# Designing a minibinder for the AP-2 alpha-1 GAE domain

The target is the GAE domain of Arabidopsis thaliana AP-2 complex subunit alpha-1.

Target sequence: ALCLKDSGVLYEDPHIQIGIKAEWRGHHGRLVLFMGNKNTSPLTSVQALILPPAHLRLDLSPVPDTIPPRAQVQSPLEVMNIRPSRDVAVLDFSYKFGAN

Starting binder sequence: MIRIYALFLPFPDDDDPDRIINVLILLDKSEGKFKIFGALVRENEIDSGDLIAEFTEEEFNELFSIYKKSGKGIAGLLSDYADEFFREVMRNQ

This is the structural model for those sequences.
């Protein structure tokens, strides 16, 4: 099963699903980033990079560089809101599929 | 490459001022489309996320140009969606 239910899906296309699950205690959050491979071939050269804004502390645990066919991997992400701000975070996700 | 912009904003809980409800607003772009999702993030769960808006690239660029000219940028755009999303969800409780 690749899908988080109705909550937590951040992005989905025919090949991949990216989702998030969260536990919040005030300004401190322990999140888990889910990355599901919907294909029958592995995803390789997987990279996930979070670009935090200055007012947030975002620590993403290392993401495996390969996701097996029809499998998902999970990477813990710790979030702390250092001060009130409306700046955004950016998640860049990339991978190779098959020969490309 | 997939790029997702995320805004996490705390709002006070109307029923308990010592508690925080976090709003997660997401903007992603895939295959020429920009989509904005919103969700409430509570202790031990993310409430169901909703598609708030969907744009062609041209439509999004037109909208975003307003935020660029005002100096607010992508953070301002997503912040406006977060405020509206929170208000809509709380109204329906």

All structures and outcomes here are computed predictions, plausible but unverified by measurement.

## 1. Binder position 10

Does glutamine in place of Pro10 undermine what the starting design does well?

Prediction: No, it builds on it greatly, and this variant becomes the incumbent, the design to beat. Proline, in the binder's first strand, only grazes target Asn81. Glutamine rests against target His27 and Asn81 and hydrogen-bonds to His27 and the Gly26 backbone. Its amide probably helps by offering bonds that proline cannot make.

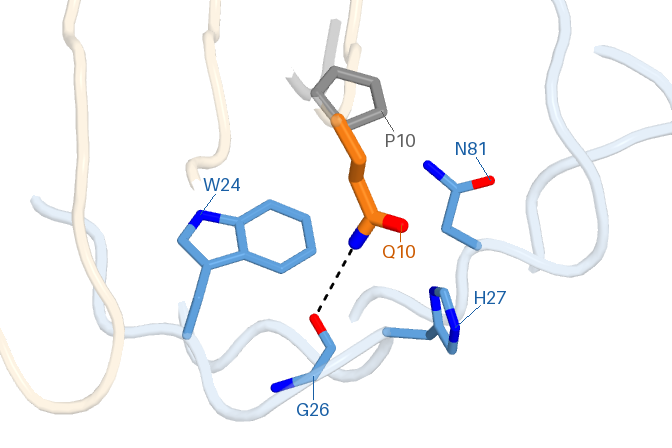
Glutamine (orange) in place of Pro10 (gray), with target Trp24, Gly26, His27 and Asn81 (blue). Only one of the repeated predictions is pictured each time, with dashes for its possible hydrogen bonds; some don't hold up in repeat predictions, and the text doesn't count them.

## 2. Binder positions 30, 31 and 47

Can a variant with lysine in place of Ser30, histidine in place of Glu31 and arginine in place of Asp47 out-bind the incumbent?

Prediction: No, it ties, and the incumbent stays. Lys30 gives up serine's contacts with target Tyr11 and Glu12, while His31 gains a hydrogen bond to target Asp13, perhaps compensating. Loop position 47 bonds to target Ala22 through its backbone with either side chain.

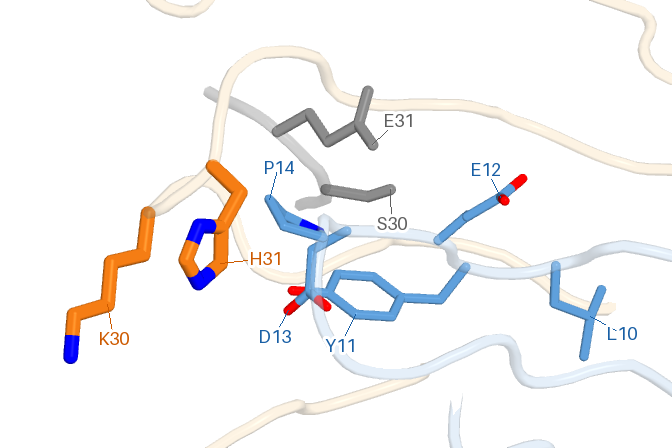
Lysine in place of Ser30 and histidine in place of Glu31, with target Tyr11, Glu12 and Asp13.

## 3. Binder positions 29, 31 and 48

Would tryptophan in place of Lys29, asparagine in place of Glu31 and isoleucine in place of Ser48 improve on the incumbent?

Prediction: No, they are a step backward. Trp29 finds no steady partner. Asn31 hydrogen-bonds to target Tyr11 and Ile48 meets target Ser7 and Gly8, but binder Ser30 loses its hold on target Tyr11 and Glu12. No single swap can be blamed.

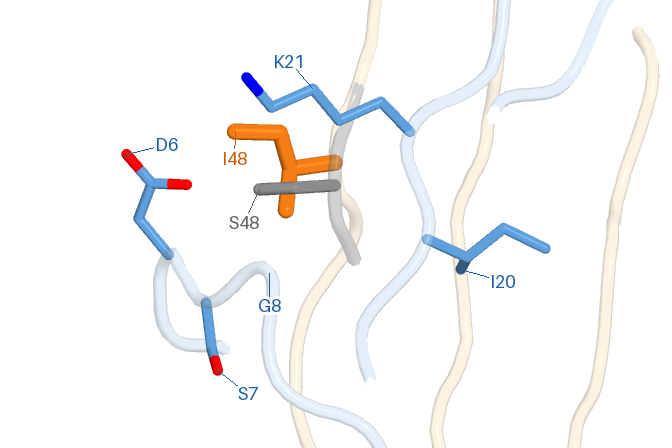
Isoleucine in place of Ser48, with target Ser7, Gly8, Ile20 and Lys21.

## 4. Binder positions 43 and 50

Is the variant with aspartate in place of Glu43 and threonine in place of Asp50 worse at binding than the incumbent?

Prediction: Yes, it is worse. The shorter Asp43 loses contact with target Arg25 and Gly26, and its loop neighbor Asn44 loses a backbone bond to target Trp24. Position 50 has no steady contact before or after. A loosened loop may be responsible, though neither swap is isolated.

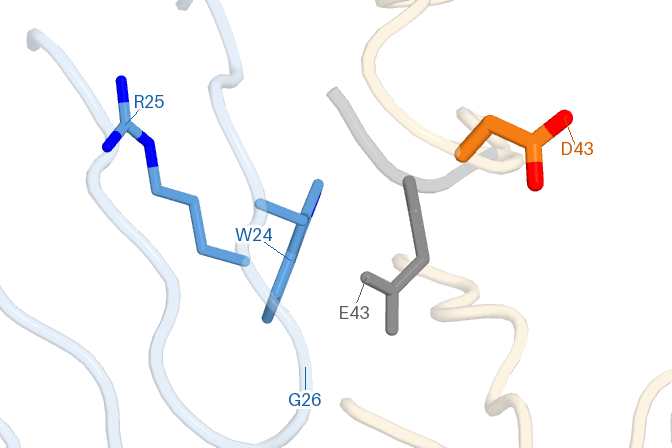
Aspartate in place of Glu43, with target Trp24, Arg25 and Gly26.

## 5. Binder position 41

Does tryptophan in place of Val41 make a stronger binder?

Prediction: No, a weaker one. This third-strand position still touches target Trp24 and now reaches Leu31, but binder Phe8 loses both partners. The bulky ring seems to crowd out a useful neighbor.

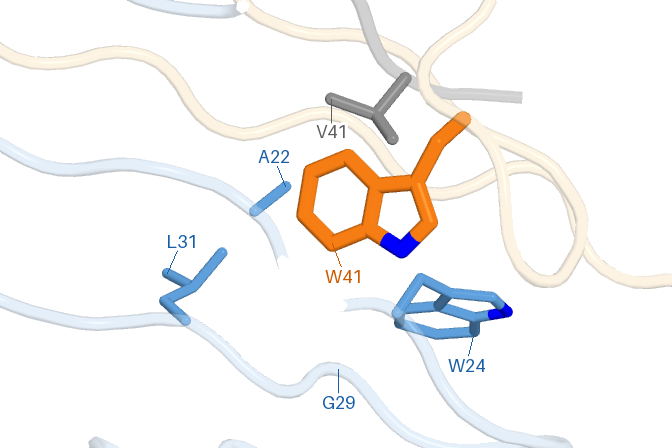
Tryptophan in place of Val41, with target Ala22, Trp24 and Leu31.

## 6. Binder positions 22, 37 and 46

Do valine in place of Asn22, methionine in place of Phe37 and leucine in place of Ile46 undermine the incumbent?

Prediction: Yes, severely. In the incumbent, Asn22 lies against target Trp24, Phe37 against target Val9 and Leu10, and Ile46 against target Lys21 and Glu23. The variant cannot be placed reliably on the target, so the cause remains open.

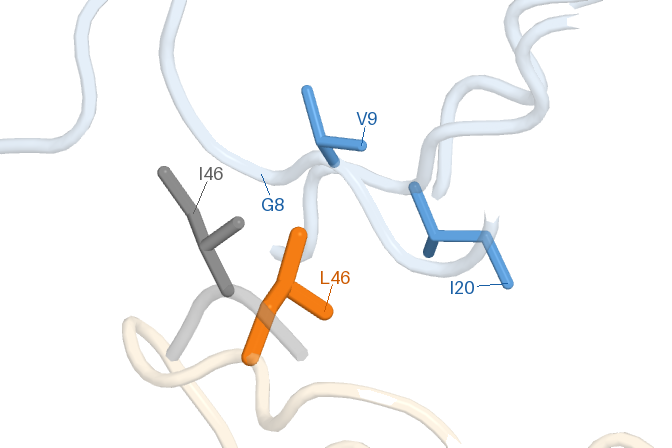
Leucine in place of Ile46, with the old binder laid onto the new pose, near target Gly8, Val9 and Ile20.

## 7. Binder positions 3 and 8

Can a variant with tyrosine in place of Arg3 and valine in place of Phe8 out-bind the incumbent?

Prediction: No, it falls far short. These first-strand swaps remove the charge that pairs with target Asp92 and the ring that nestles among target Trp24, Leu31, Leu56 and Val79. Either loss could matter, but the new pose is too uncertain to interpret.

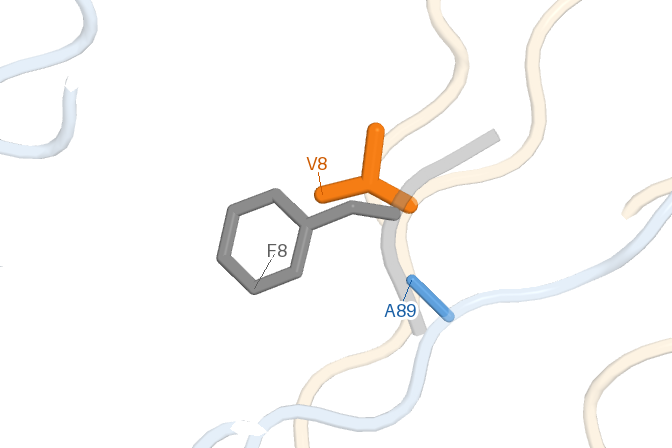
Valine in place of Phe8, with the old binder laid onto the new pose, near target Ala89.

## 8. Binder position 3

Would lysine in place of Arg3 be an improvement?

Prediction: No, it is a large step backward. Lysine keeps both the salt bridge to target Asp92 and the contact with Val90, so its own contacts do not explain the drop. Other first-strand contacts shift, with binder Phe8 leaving target Trp24. Positive charge alone appears insufficient.

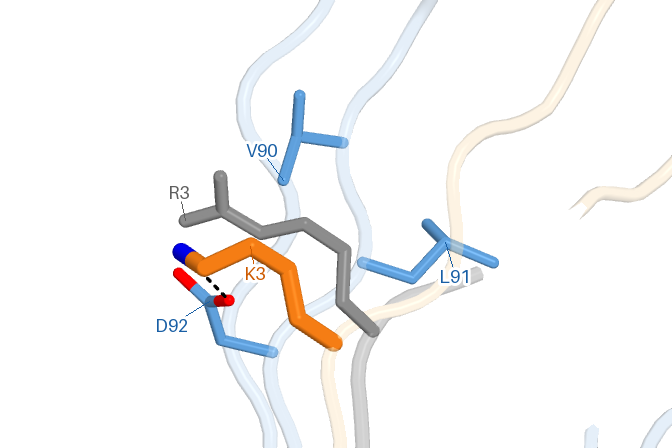
Lysine in place of Arg3, with target Val90, Leu91 and Asp92.

## 9. Binder position 11

Is binding worse with aspartate in place of Phe11?

Prediction: Yes, far worse. Phe11 only brushes target Arg86, and the variant has no dependable pose, so contacts explain little. Aspartate is generally a poor strand former and might unsettle the binder's first strand.

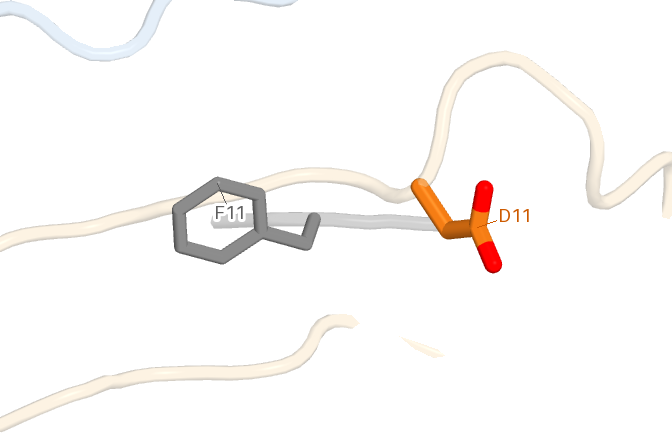
Aspartate in place of Phe11, with the old binder laid onto the new pose and no target residue close enough to draw.

## 10. Binder positions 43 and 49

Do aspartate in place of Glu43 and leucine in place of Gly49 make a stronger binder?

Prediction: Yes, stronger, and both swaps enter the incumbent. Where glycine hardly met the target, Leu49 forms a backbone hydrogen bond with target Ser7 and leans on the hydrophobic Leu10. This time Asp43 retains the contacts with target Arg25 and Gly26. The new contacts arise at position 49, but the gain belongs to the pair.

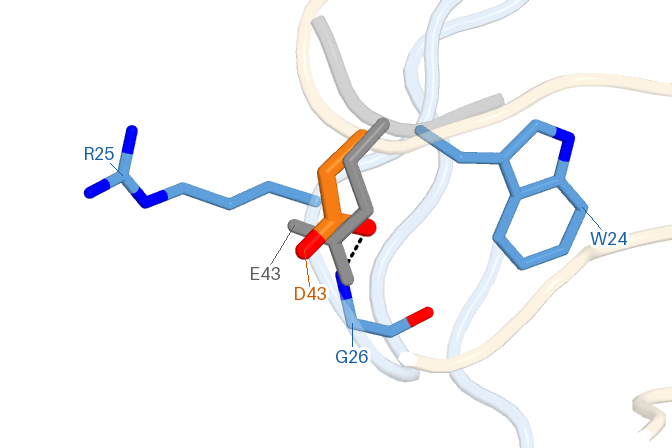
Aspartate in place of Glu43, with target Trp24, Arg25 and Gly26.

## 11. Binder position 41

Does isoleucine in place of Val41 undermine the new incumbent?

Prediction: Yes, it does. Isoleucine keeps target Trp24 and adds Ala22, yet binder Ile2 loses target Ile18 and Tyr95. As with tryptophan, extra bulk here may disturb the fit elsewhere.

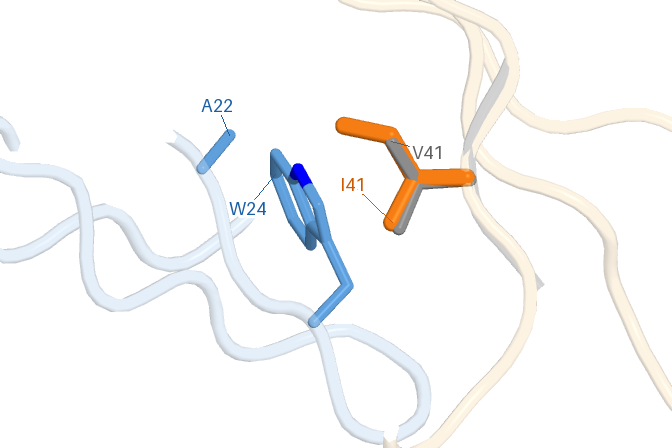
Isoleucine in place of Val41, with target Ala22 and Trp24.

## 12. Binder position 8

Can a variant with proline in place of Phe8 out-bind the incumbent?

Prediction: No, it falls far behind. Proline still touches target Trp24 and Leu56 but misses Leu31, Leu58 and Val79. It probably underfills this hydrophobic pocket, and its lack of a backbone NH suits a strand poorly.

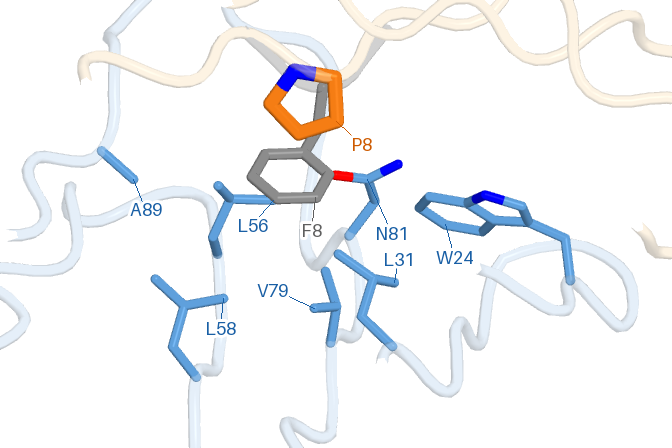
Proline in place of Phe8, with target Trp24, Leu31, Leu56, Leu58 and Val79.

## 13. Binder positions 30 and 49

Would glutamine in place of Ser30 and isoleucine in place of Leu49 improve on the incumbent?

Prediction: No, the variant is roughly equal and is not kept. Gln30 preserves serine's contacts and adds a hydrogen bond to the target's Leu10 backbone. Ile49 touches target Gly8 but gives up Ser7 and Leu10. Gain and loss may cancel.

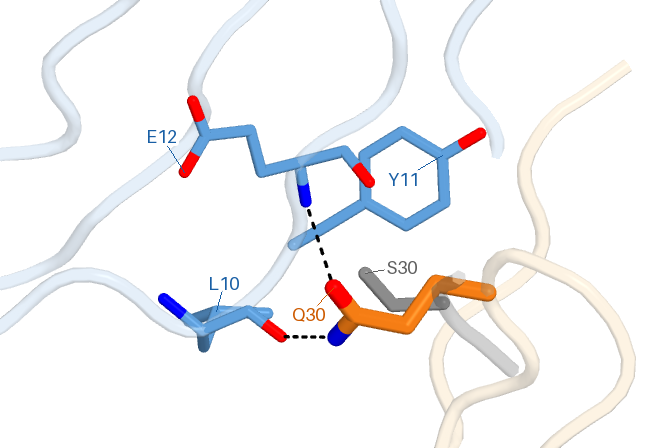
Glutamine in place of Ser30, with target Leu10, Tyr11 and Glu12.

## 14. Binder position 43

Is the variant with isoleucine in place of Asp43 worse at binding than the incumbent?

Prediction: No, it is equivalent, and Asp43 stays. Isoleucine loses the contact with target Arg25 and the hydrogen bond to Gly26, while binder Asn22 gains a bond to target Trp24. An acid therefore looks dispensable at this loop position.

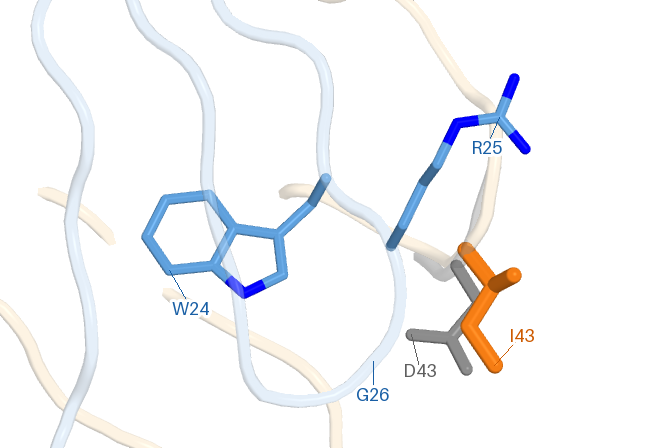
Isoleucine in place of Asp43, with target Trp24, Arg25 and Gly26.

## 15. Binder positions 47, 48 and 50

Do alanine in place of Asp47, aspartate in place of Ser48 and threonine in place of Asp50 make a stronger binder?

Prediction: Yes, stronger, and all three carry forward. Ala47 keeps the backbone bond to target Ala22, Asp48 eases away from target Ser7, and position 50, previously unengaged, settles against target Leu4 and Lys5. Binder Leu51 and Ile52 gain backbone bonds to target Lys5 and Cys3, respectively.

Extended strand pairing plausibly explains the gain. Threonine suits strands, but it also appears in the weaker fourth variant, so context seems to matter.

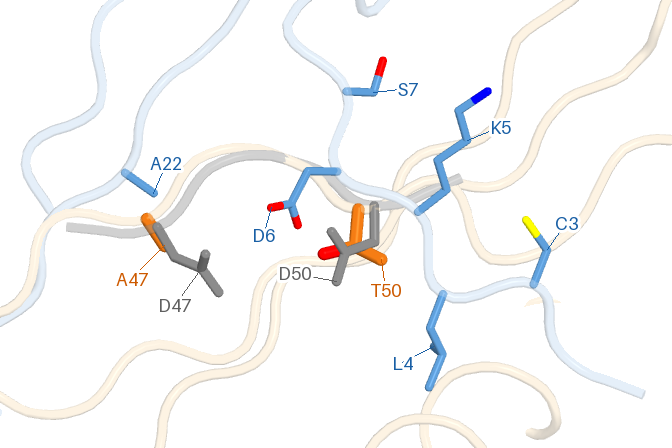
Alanine in place of Asp47 and threonine in place of Asp50, with target Cys3, Leu4, Lys5 and Ala22.

## 16. Binder position 20

Does threonine in place of Ile20 undermine the incumbent?

Prediction: No, it keeps pace, though it is not adopted. Isoleucine, in the second strand, rests on target Gly26 and His27, whereas threonine only skims Gly26. A new hydrogen bond from binder Asn22 to target Trp24 may help offset the loss.

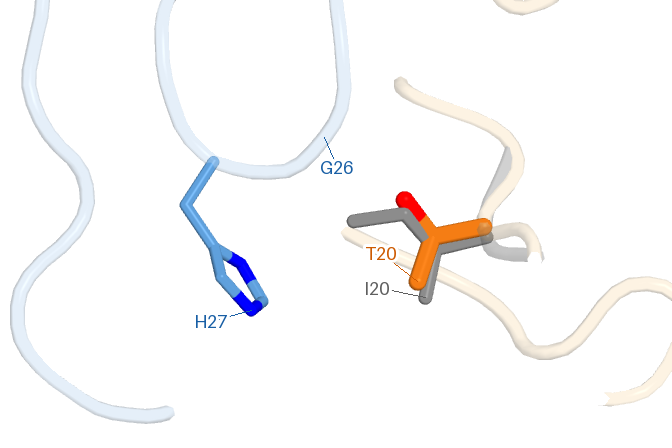
Threonine in place of Ile20, with target Gly26 and His27.

## What this target wants

The best design is variant 15, predicted to be far better than the start. It carries Gln10, Asp43, Ala47, Asp48, Leu49 and Thr50.

Final binder sequence: MIRIYALFLQFPDDDDPDRIINVLILLDKSEGKFKIFGALVRDNEIADLTLIAEFTEEEFNELFSIYKKSGKGIAGLLSDYADEFFREVMRNQ

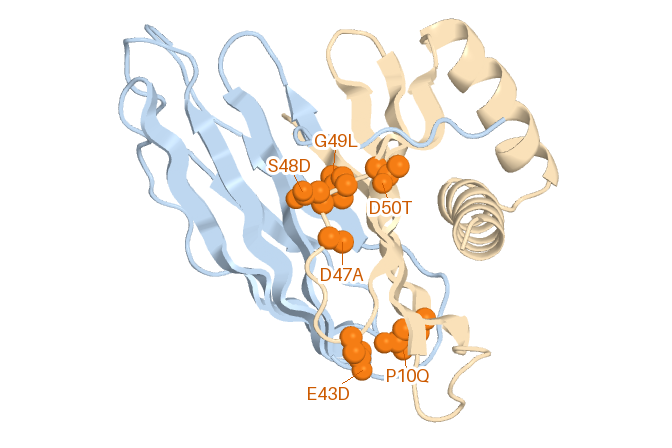
The final complex, with the target pale blue, the binder pale orange and side chains that differ from the start as orange spheres.

The predictions favor a binder whose first strand pairs with the backbone of target Ala89, Leu91 and Phe93. On that strand they favor arginine at 3 facing target Asp92, a large hydrophobic ring at 8 in the pocket beside target Trp24, and hydrogen-bonding glutamine at 10 against target His27.

They also favor compact valine at binder position 41, and a loop and fourth strand that make backbone bonds to target Ala22, Ser7, Lys5 and Cys3. In the best combination, hydrophobic Leu49 meets target Leu10 and Ile20, and strand-friendly Thr50 meets target Leu4 and Lys5. Binder positions 20, 30, 43 and 47 appear more tolerant of change.

The predictions disfavor lysine at binder position 3, proline at 8 or 10, aspartate in place of Phe11, and added bulk at 41.